# Side-chain recognition between a minibinder and a GIY-YIG endonuclease

The target was a GIY-YIG endonuclease from Sordariomycetidae, possibly a single domain of the full protein.

Target sequence: MYVIDGDGSIVKTIHKSKGAVAKLLNVQDRIITNHIDKWIKGGINGHYIFSYELDTIELEKFLEISRLRKFNNNRVWAYNASTLELISDSFSSMQKAADYFKVDYRSILNHLDTDLATLKGGKSVLLFSNELSKPEKYLLLNNIKKAVNETVSVWVYKSVNNKFILLNYNKPTFSSKLEATKELKMSAKTISRYLDTHKEYKGLYFYSVALEIN

The starting design was a helical minibinder of 91 residues.

Starting sequence: MSLDSFLRLVLSTRDPSRKLFLFQLFFDAIQREFASFRRARERARERGGGEEEERELDFRQYRVKMAFRKFRFEFRAFLEENPELAAALIS

Computed backbone of the complex, before any changes:
């Protein structure tokens, strides 16, 4: 049995029985049985009980939830999703934003610091934990890229163990999409679809600029 | 390649014009990931998707959200160091 404290540090205590944990937490064994391996709100006086050791991802998520519950003072900036005008003065907490938009607290949490613009009740807003800068507003409204032409070099990489490697050391770039289609036996349409997208096609990634790998 | 690894590659880019271009590519990738989550949750809801499917979507969304927060911090720092590029971007 693993007992985890929700104060933002992992105090892991290992216990051989439900009875030992029940005595430690001053509760009946049935309470331990109902809480084991579950993220029940509040736990048992801020303690959570698992029959297995949590992995890093589960633990990071738990710490985020615990911090948000314990200290619900995160200031929230809300913007009209179409104009990026500040809807009101910033809200002093996520709960105050939830009250203003008449939505559940988890709706605010799930939308905070994302580009997800739809809240329940038809209001289209973007929510952030800090104020947007002018360049950030520009990116959200206008997402501009340079056009790729027929003569632009094509750099092709494969991903091995989450690292980019040039596809061919002897020919690190193709002088055009046409050359790339011939060498890779791919259609020009496919290359254009994946160029500069960070999307994988059959293990390959395509860019119009050289990446500075290693 | 994960978004975290790609962001590290963007941040290690020395040429400022290339780095700005890669920041924009990274932003587009983030937006596509958020759109993918919306569609995946809608499909899961329609199928009556299980608890495990929802948890996997939550973890994936959390990782993208953290990458987006890091992008916003680093992009602001980059533009402060390169005011000419910042001005050109919004012109």
């Amino acid at each position: 049995m693993y007992v985890i404290d929700g104060d933002g540090s992992i105090v892991k205590t290992i216990h051989k029985s439900k009875g030992a944990v029940a005595k430690l937490l001053n509760v009946q064994d049935r309470i331990i049985t109902n809480h084991i391996d579950k993220w029940i709100k509040g736990g048992i006086n801020g303690h959570y009980i698992f029959s297995y050791e949590l992995d890093t991802i589960e633990l990071e998520k738990f710490l985020e939830i615990s911090r948000l519950r314990k200290f619900n003072n995160n200031r929230v900036w809300a913007y009209n999703a179409s104009t990026l005008e500040l809807i009101s003065d910033s809200f002093s907490s996520m709960q105050k934003a939830a009250d203003y938009f008449k939505v559940d607290y988890r709706s605010i949490l799930n939308h905070l610091d994302t580009d997800l613009a739809t809240l329940k009740g038809g209001k289209s807003v973007l929510l952030f934990s800090n104020e947007l800068s002018k360049p950030e507003k520009y990116l959200l409204l206008n997402n501009i890229k340079k056009a790729v032409n027929e003569t632009v070099s094509v750099w092709v990489y494969k991903s091995v163990n989450n690292k980019f490697i040039l596809l061919n050391y002897n020919k690190p770039t193709f002088s055009s999409k046409l050359e790339a289609t011939k060498e890779l036996k791919m259609s020009a349409k496919t290359i254009s679809r994946y160029l500069d997208t960070h999307k994988e096609y059959k293990g390959l990634y395509f860019y119009s600029v050289a990446l500075e790998i290693n | 390649m994960s978004l975290d690894s790609f962001l590290r590659l963007v941040l290690s880019t020395r040429d400022p014009s290339r780095k700005l271009f890669l920041f924009q590519l990274f932003f587009d990738a983030i937006q596509r990931e958020f759109a993918s989550f919306r569609r995946a949750r809608e499909r899961a809801r329609e199928r009556g998707g299980g608890e495990e499917e929802e948890r996997e979507l939550d973890f994936r969304q959390y990782r993208v959200k953290m990458a987006f927060r890091k992008f916003r911090f680093e992009f602001r720092a980059f533009l402060e160091e390169n005011p000419e590029l910042a001005a050109a971007l919004i012109s």

The site included the target's stretch from Leu109 to Leu116, the region around Phe128 and the helix bearing Pro135, Glu136 and Leu139. The binder's first residues also reached toward the target's C-terminal end. All structures and binding outcomes here were computed, not measured.

Each trial altered the parent, the best design up to that point. All substitutions were in the binder, and three-letter names denote target residues unless marked otherwise.

1. The first trial changed leucine 9 to methionine and phenylalanine 68 to valine. The leucine, in helix 1, had touched Leu211, and the ring, in helix 3, had rested on Asp113, Thr114 and Phe128. The variant underperformed the parent in silico. No reliable binding arrangement emerged, so contacts could not explain the result.

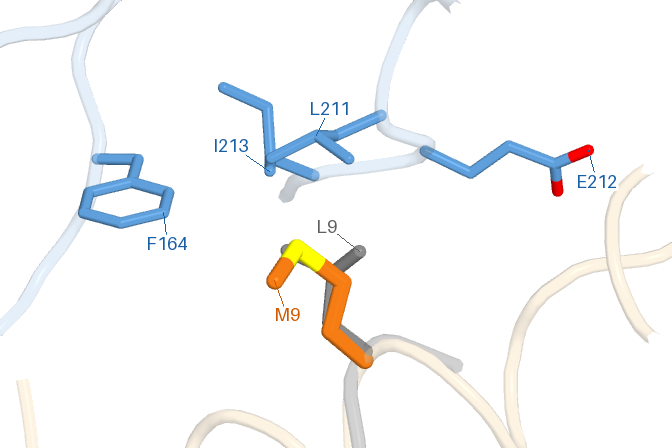
Leucine 9 to methionine is shown near Phe164, Leu211 and Ile213, with the old side chain gray, the new one orange and target residues blue. These views use one predicted model apiece and draw its polar contacts as dashes; the text counts only contacts that most of the models share.

2. Aspartate 58 to threonine and arginine 69 to glutamine removed helix 3 salt bridges to Lys61 and Asp113, respectively. Leucine 89 to methionine and isoleucine 90 to methionine replaced helix 4 residues lying against Tyr138. This design scored far above the parent and replaced it. The threonine only grazed Asn110, while the glutamine hydrogen-bonded to Asp113. Both methionines covered Pro135 and Tyr138, with 89 also reaching Leu139 and 90 reaching Lys134. Their flexible chains may have fitted this largely nonpolar surface better, though no substitution was tested alone.

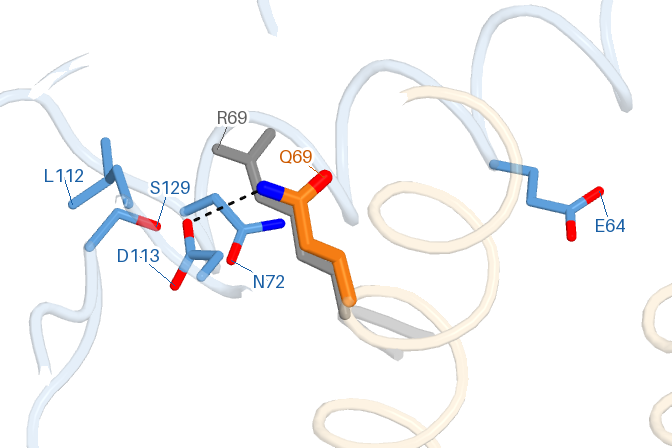
Arginine 69 to glutamine is shown with Asn72, Leu112 and Asp113.

3. Methionine 1 to phenylalanine, beside Phe164 and His198, accompanied lysine 65 to tyrosine and arginine 72 to asparagine in helix 3. The lysine had bonded to the Leu112 backbone, and the arginine had formed salt bridges with Asp113 and Glu136. The combination was expected to hurt binding. The phenylalanine added contacts, but the tyrosine turned toward Phe71 and Asn74, and the asparagine touched only Asn130. Losing the salt bridges and backbone bonds plausibly outweighed the gains.

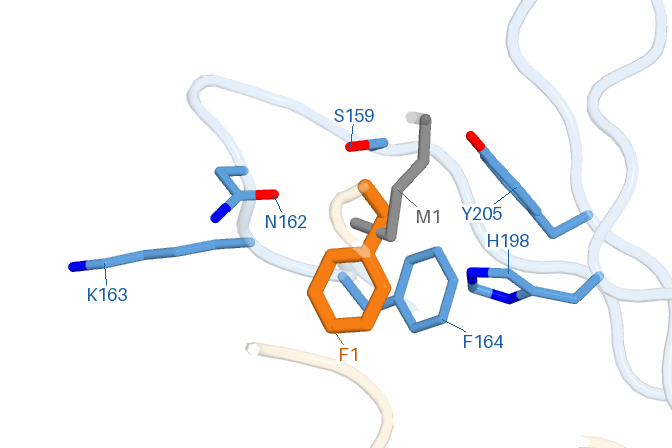
Methionine 1 to phenylalanine is shown with Asn162, Phe164, His198 and Tyr205.

4. Glutamine 31 to methionine altered a helix 2 residue that had brushed Leu140. With it came lysine 65 to glutamine, beside Leu112, and phenylalanine 68 to tyrosine, over Asp113 and Phe128. The variant outperformed the parent in silico and was carried forward. In a shifted pose, the methionine lay against Asp115 and Asn143, the glutamine bonded to the backbone of Leu109, Asn110 and Leu112, and the tyrosine added Thr114. An amide can both donate and accept hydrogen bonds, which may have suited that exposed backbone.

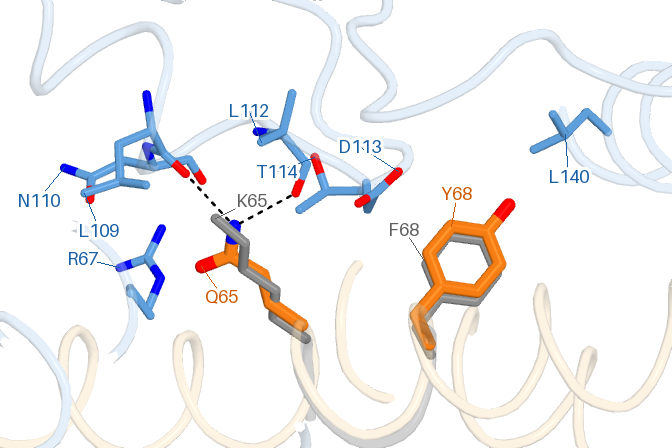
Lysine 65 to glutamine and phenylalanine 68 to tyrosine are shown with Leu109, Asn110, Leu112, Asp113 and Thr114, the old binder overlaid on the new pose.

5. In helix 3, glutamine 61 to arginine was paired with leucine 79 to threonine. The glutamine had touched Leu116 and bonded to the Asn110 backbone, and the leucine had met Pro135. These substitutions were expected to help, and the variant became the parent. The arginine bonded to and lay along Asn110 while retaining Leu116, and the threonine kept Pro135. Arginine's long stem and polar tip may have served both of its neighbors, though the credit could not be divided.

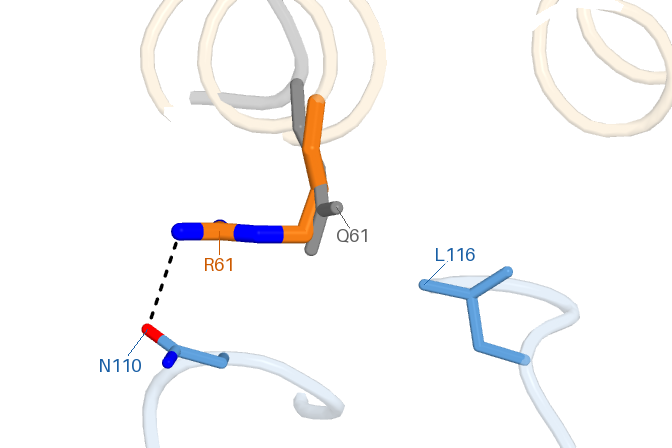
Glutamine 61 to arginine is shown with Asn110 and Leu116, the old binder overlaid on the new pose.

6. Helix 3 received arginine 61 to lysine, phenylalanine 71 to tyrosine, phenylalanine 73 to leucine and arginine 76 to histidine. The old residues had respectively engaged Asn110, grazed Leu139, covered Arg67, Leu68 and the target's Phe71, and formed a salt bridge with Glu136. The design scored below the parent. The lysine and tyrosine kept similar partners, but the leucine lost steady contact and the histidine merely skimmed Ser133. Shorter side chains at 73 and 76 probably could not span the gap.

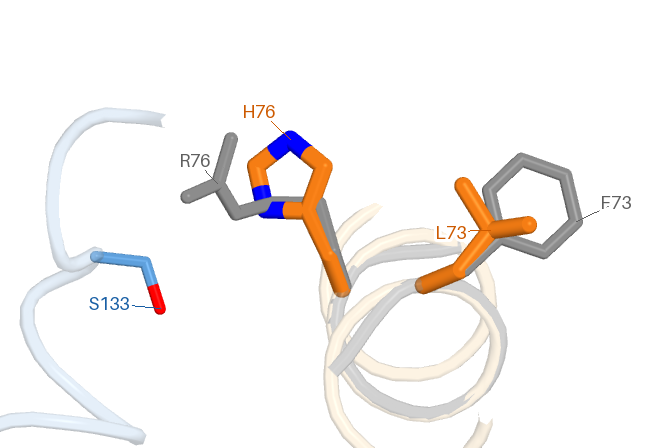
Arginine 76 to histidine and phenylalanine 73 to leucine are shown with Ser133, the old binder overlaid on the new pose.

7. This trial combined phenylalanine 37 to tyrosine, glutamine 65 to isoleucine and arginine 76 to tyrosine. The originals had respectively touched Leu116 from helix 2, bonded to the Leu109 and Leu112 backbone, and held Glu131 and Glu136. In silico, the variant underperformed. The binder shifted, leaving position 37 without a steady partner, the isoleucine on Thr114 and position 76 on Ser133. Isoleucine's side chain cannot hydrogen-bond and tyrosine lacks a positive charge, so lost polar anchoring was a likely cause.

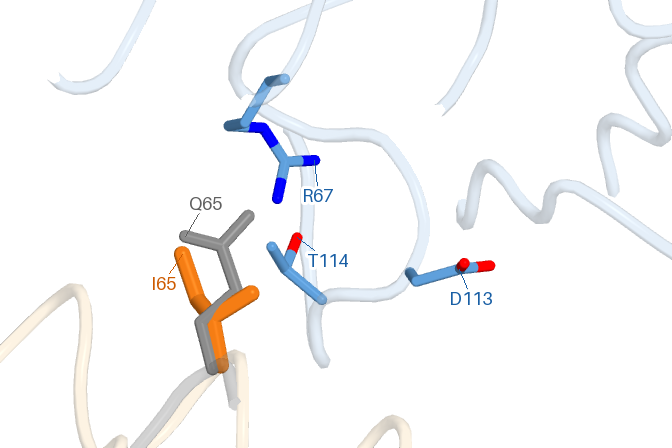
Glutamine 65 to isoleucine is shown with Arg67, Asp113 and Thr114, the old binder overlaid on the new pose.

8. Phenylalanine 27 to valine removed a helix 2 ring from Leu139, Leu140 and Asn143. Glutamine 69 to arginine, arginine 72 to leucine and threonine 79 to valine altered residues facing Asp113, the Asp113–Glu136 pair and Pro135, respectively. The result scored far below the parent. The pose moved, valine 27 scarcely reached its neighbors, and the leucine retained only Phe128. Valine 79 stayed on Pro135. Arginine 69 regained its salt bridge to Asp113, apparently without making up for the losses.

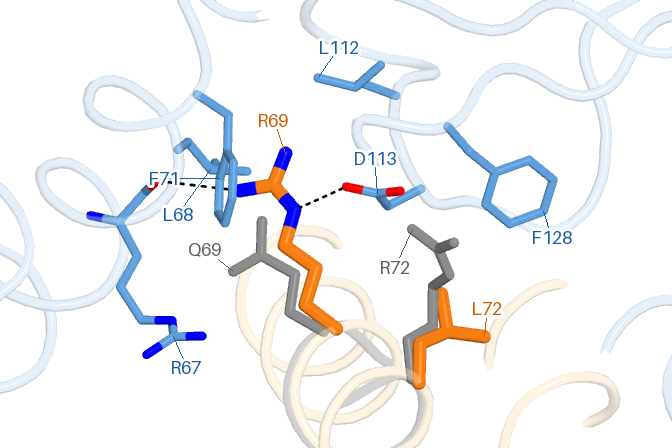
Arginine 72 to leucine and glutamine 69 to arginine are shown with Phe71, Asp113 and Phe128, the old binder overlaid on the new pose.

9. Phenylalanine 27 to histidine and phenylalanine 71 to tryptophan changed rings near Leu139. Glutamine 65 to tyrosine and arginine 72 to glutamine changed residues bonded to the target's backbone. Together they were expected to hurt binding severely. In a different pose, the histidine kept Leu139 and Leu140, the tryptophan met Glu136 and Leu139, and the tyrosine lay on the target's Phe71. Glutamine 72 bonded to Asn130 and Glu136, but a neutral amide was probably a poor replacement for the salt bridges.

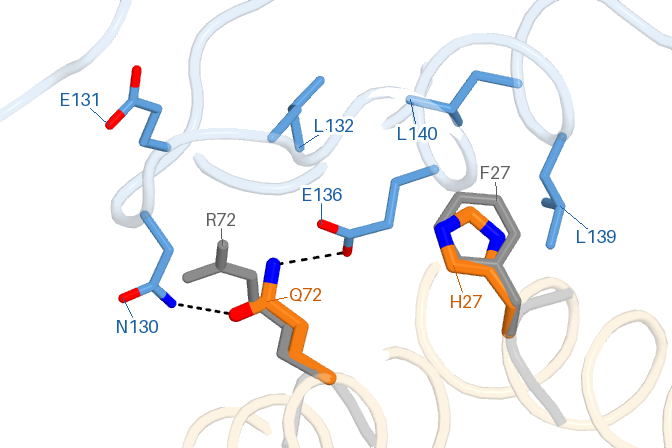
Arginine 72 to glutamine and phenylalanine 27 to histidine are shown with Asn130, Glu136, Leu139 and Leu140, the old binder overlaid on the new pose.

10. Phenylalanine 27 to valine and arginine 76 to tyrosine, facing Leu139 and Glu136 respectively, joined phenylalanine 34 to glutamine, whose helix 2 ring had covered Thr114 and Asp115. The variant underperformed by a wide margin in silico. The binder shifted and the glutamine gained hydrogen bonds to Asp115, but the valine lost Leu140 and the tyrosine only brushed Ser133. The new bonds seemingly could not repay the lost packing and salt bridge.

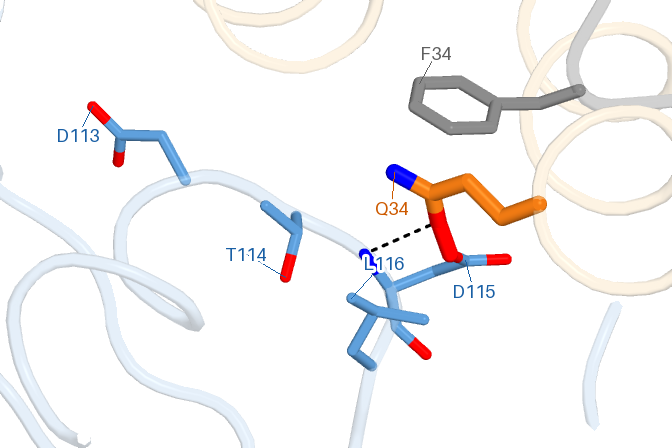
Phenylalanine 34 to glutamine is shown with Thr114, Asp115 and Leu116.

11. The substitutions were glutamine 24 to arginine, phenylalanine 34 to leucine, arginine 61 to isoleucine and arginine 72 to lysine. The old residues had respectively grazed Leu139, covered Thr114 and Asp115, bonded to Asn110, and bridged Asp113 and Glu136. This design fell far below the parent's score. It bound in another pose, with arginine 24 bonded to the Leu139 backbone, the leucine on Asp113 and the isoleucine out of steady contact. The lysine paired with Glu136 but not Asp113, suggesting that arginine's broad charged group mattered as well as its charge.

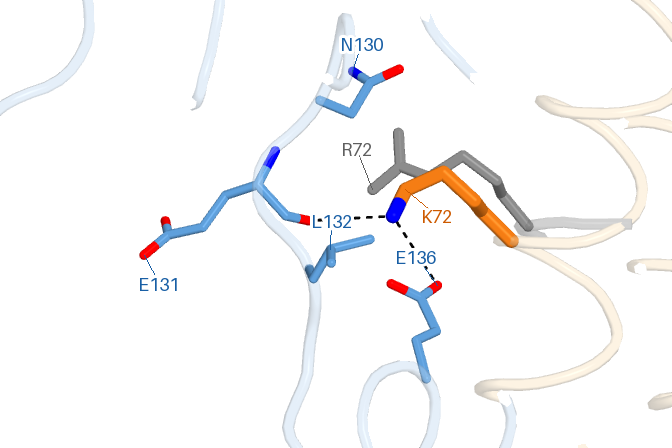
Arginine 72 to lysine is shown with Asn130, Glu131 and Glu136, the old binder overlaid on the new pose.

12. Aspartate 28 to proline, at a helix 2 position just touching Lys146, came with arginine 72 to glutamate, between Asp113 and Glu136. The pair was expected to hurt binding greatly. The pose shifted, the proline had no steady partner, and the glutamate sat close to the like-charged Glu136. Repulsion was a likely cause, although proline, lacking a backbone NH, may also have strained the helix.

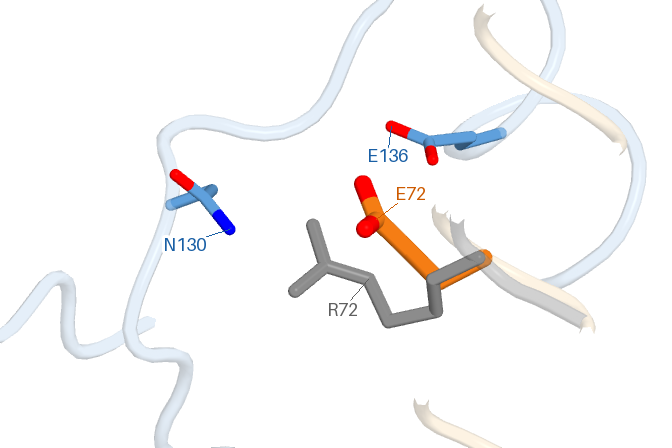
Arginine 72 to glutamate is shown with Asn130 and Glu136, the old binder overlaid on the new pose.

13. Glutamate 46 to methionine changed a helix 2 residue away from the interface, and tyrosine 68 to glutamate replaced the ring on Asp113, Thr114 and Phe128. The variant scored far below the parent. The methionine remained out of contact, and the new glutamate touched only Asp113. Position 68 was thus the likelier cause, having traded broad packing for an acid beside another acid.

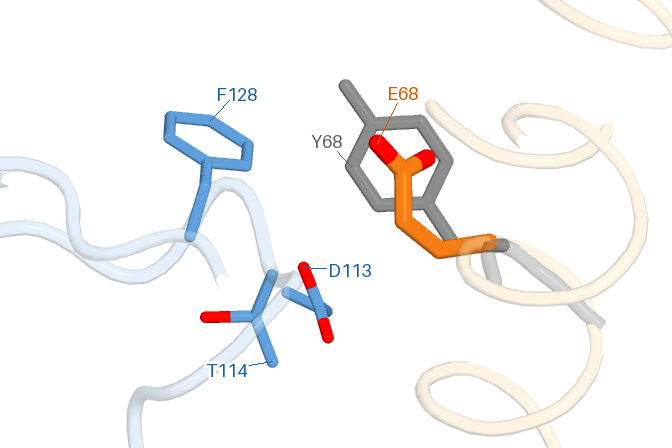
Tyrosine 68 to glutamate is shown with Asp113, Thr114 and Phe128, the old binder overlaid on the new pose.

14. Phenylalanine 27 to valine and tyrosine 68 to serine reduced the rings on Leu139 and Leu140 and on Thr114 and Phe128, respectively. In silico, the design heavily underperformed the parent. As the binder shifted, the valine kept only Leu139 and the serine only Asp113, bonding to its backbone. The small side chains probably left too much surface uncovered.

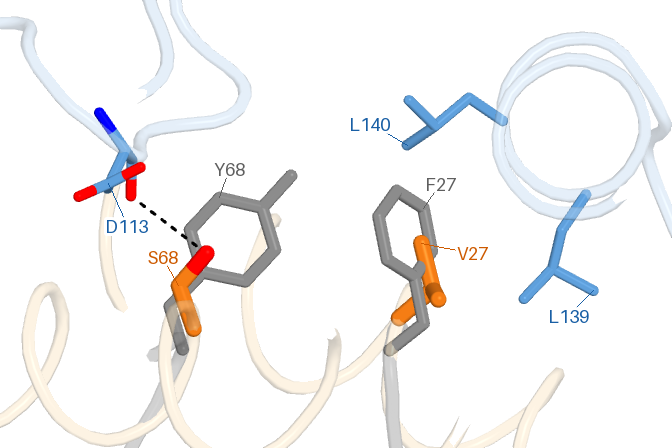
Phenylalanine 27 to valine and tyrosine 68 to serine are shown with Asp113, Leu139 and Leu140, the old binder overlaid on the new pose.

15. Phenylalanine 27 to glutamate and phenylalanine 37 to isoleucine replaced the helix 2 rings on Leu139 and Leu140 and on Leu116, respectively. A large loss of binding was expected. In the shifted pose the glutamate bonded to Asn143 but lay against both leucines, and the isoleucine lost steady contact. Placing a charge on that nonpolar patch was probably costly.

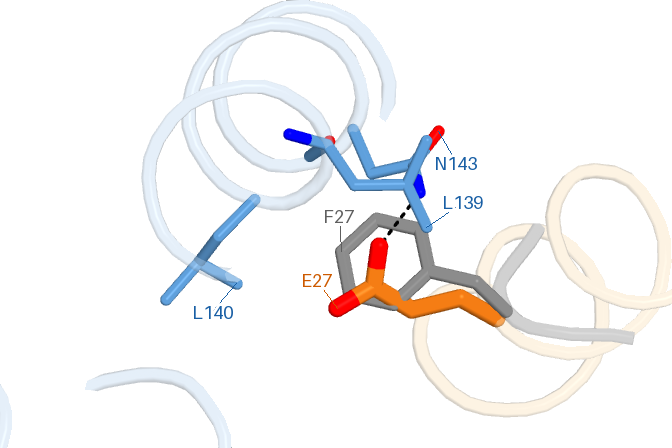
Phenylalanine 27 to glutamate is shown with Leu139, Leu140 and Asn143, the old binder overlaid on the new pose.

The best design came from trial 5 and carried the substitutions of trials 2, 4 and 5. It scored far above the starting design, with a confidently predicted interface.

Final sequence: MSLDSFLRLVLSTRDPSRKLFLFQLFFDAIMREFASFRRARERARERGGGEEEERELTFRRYRVQMAYQKFRFEFRAFTEENPELAAAMMS

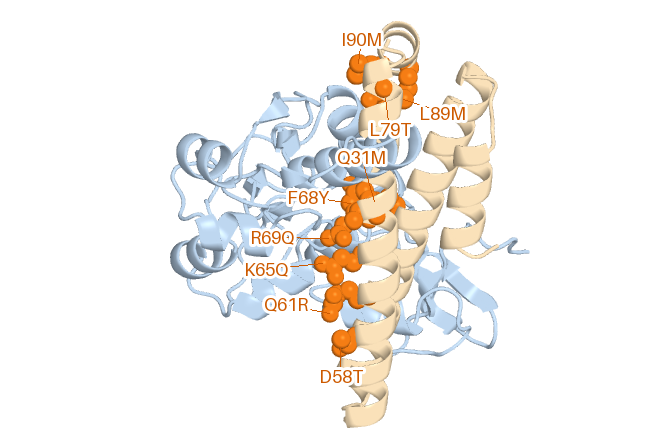
The whole final complex is shown with the target pale blue, the binder pale orange and side chains that differ from the start as orange spheres.

Because substitutions came in groups, preferences at single positions remained inferences. The predictions favored arginine at binder position 72, between Asp113 and Glu136, and at 76, beside Glu136. They favored an aromatic ring at 68 over Thr114 and Phe128, and phenylalanine at 27 against Leu139 and Leu140, with further phenylalanines at 34, 37 and 73. Polar contacts were best served by arginine at 61 for Asn110, glutamine at 65 for the Leu109 and Leu112 backbone, and glutamine at 69 for Asp113. Methionines at 89 and 90 suited Pro135 and Tyr138, and another at 31 reached Asp115 and Asn143. The predictions disfavored shrinking the rings, replacing the interface arginines, putting tyrosine or isoleucine at 65, and placing an acid at 27, 68 or 72.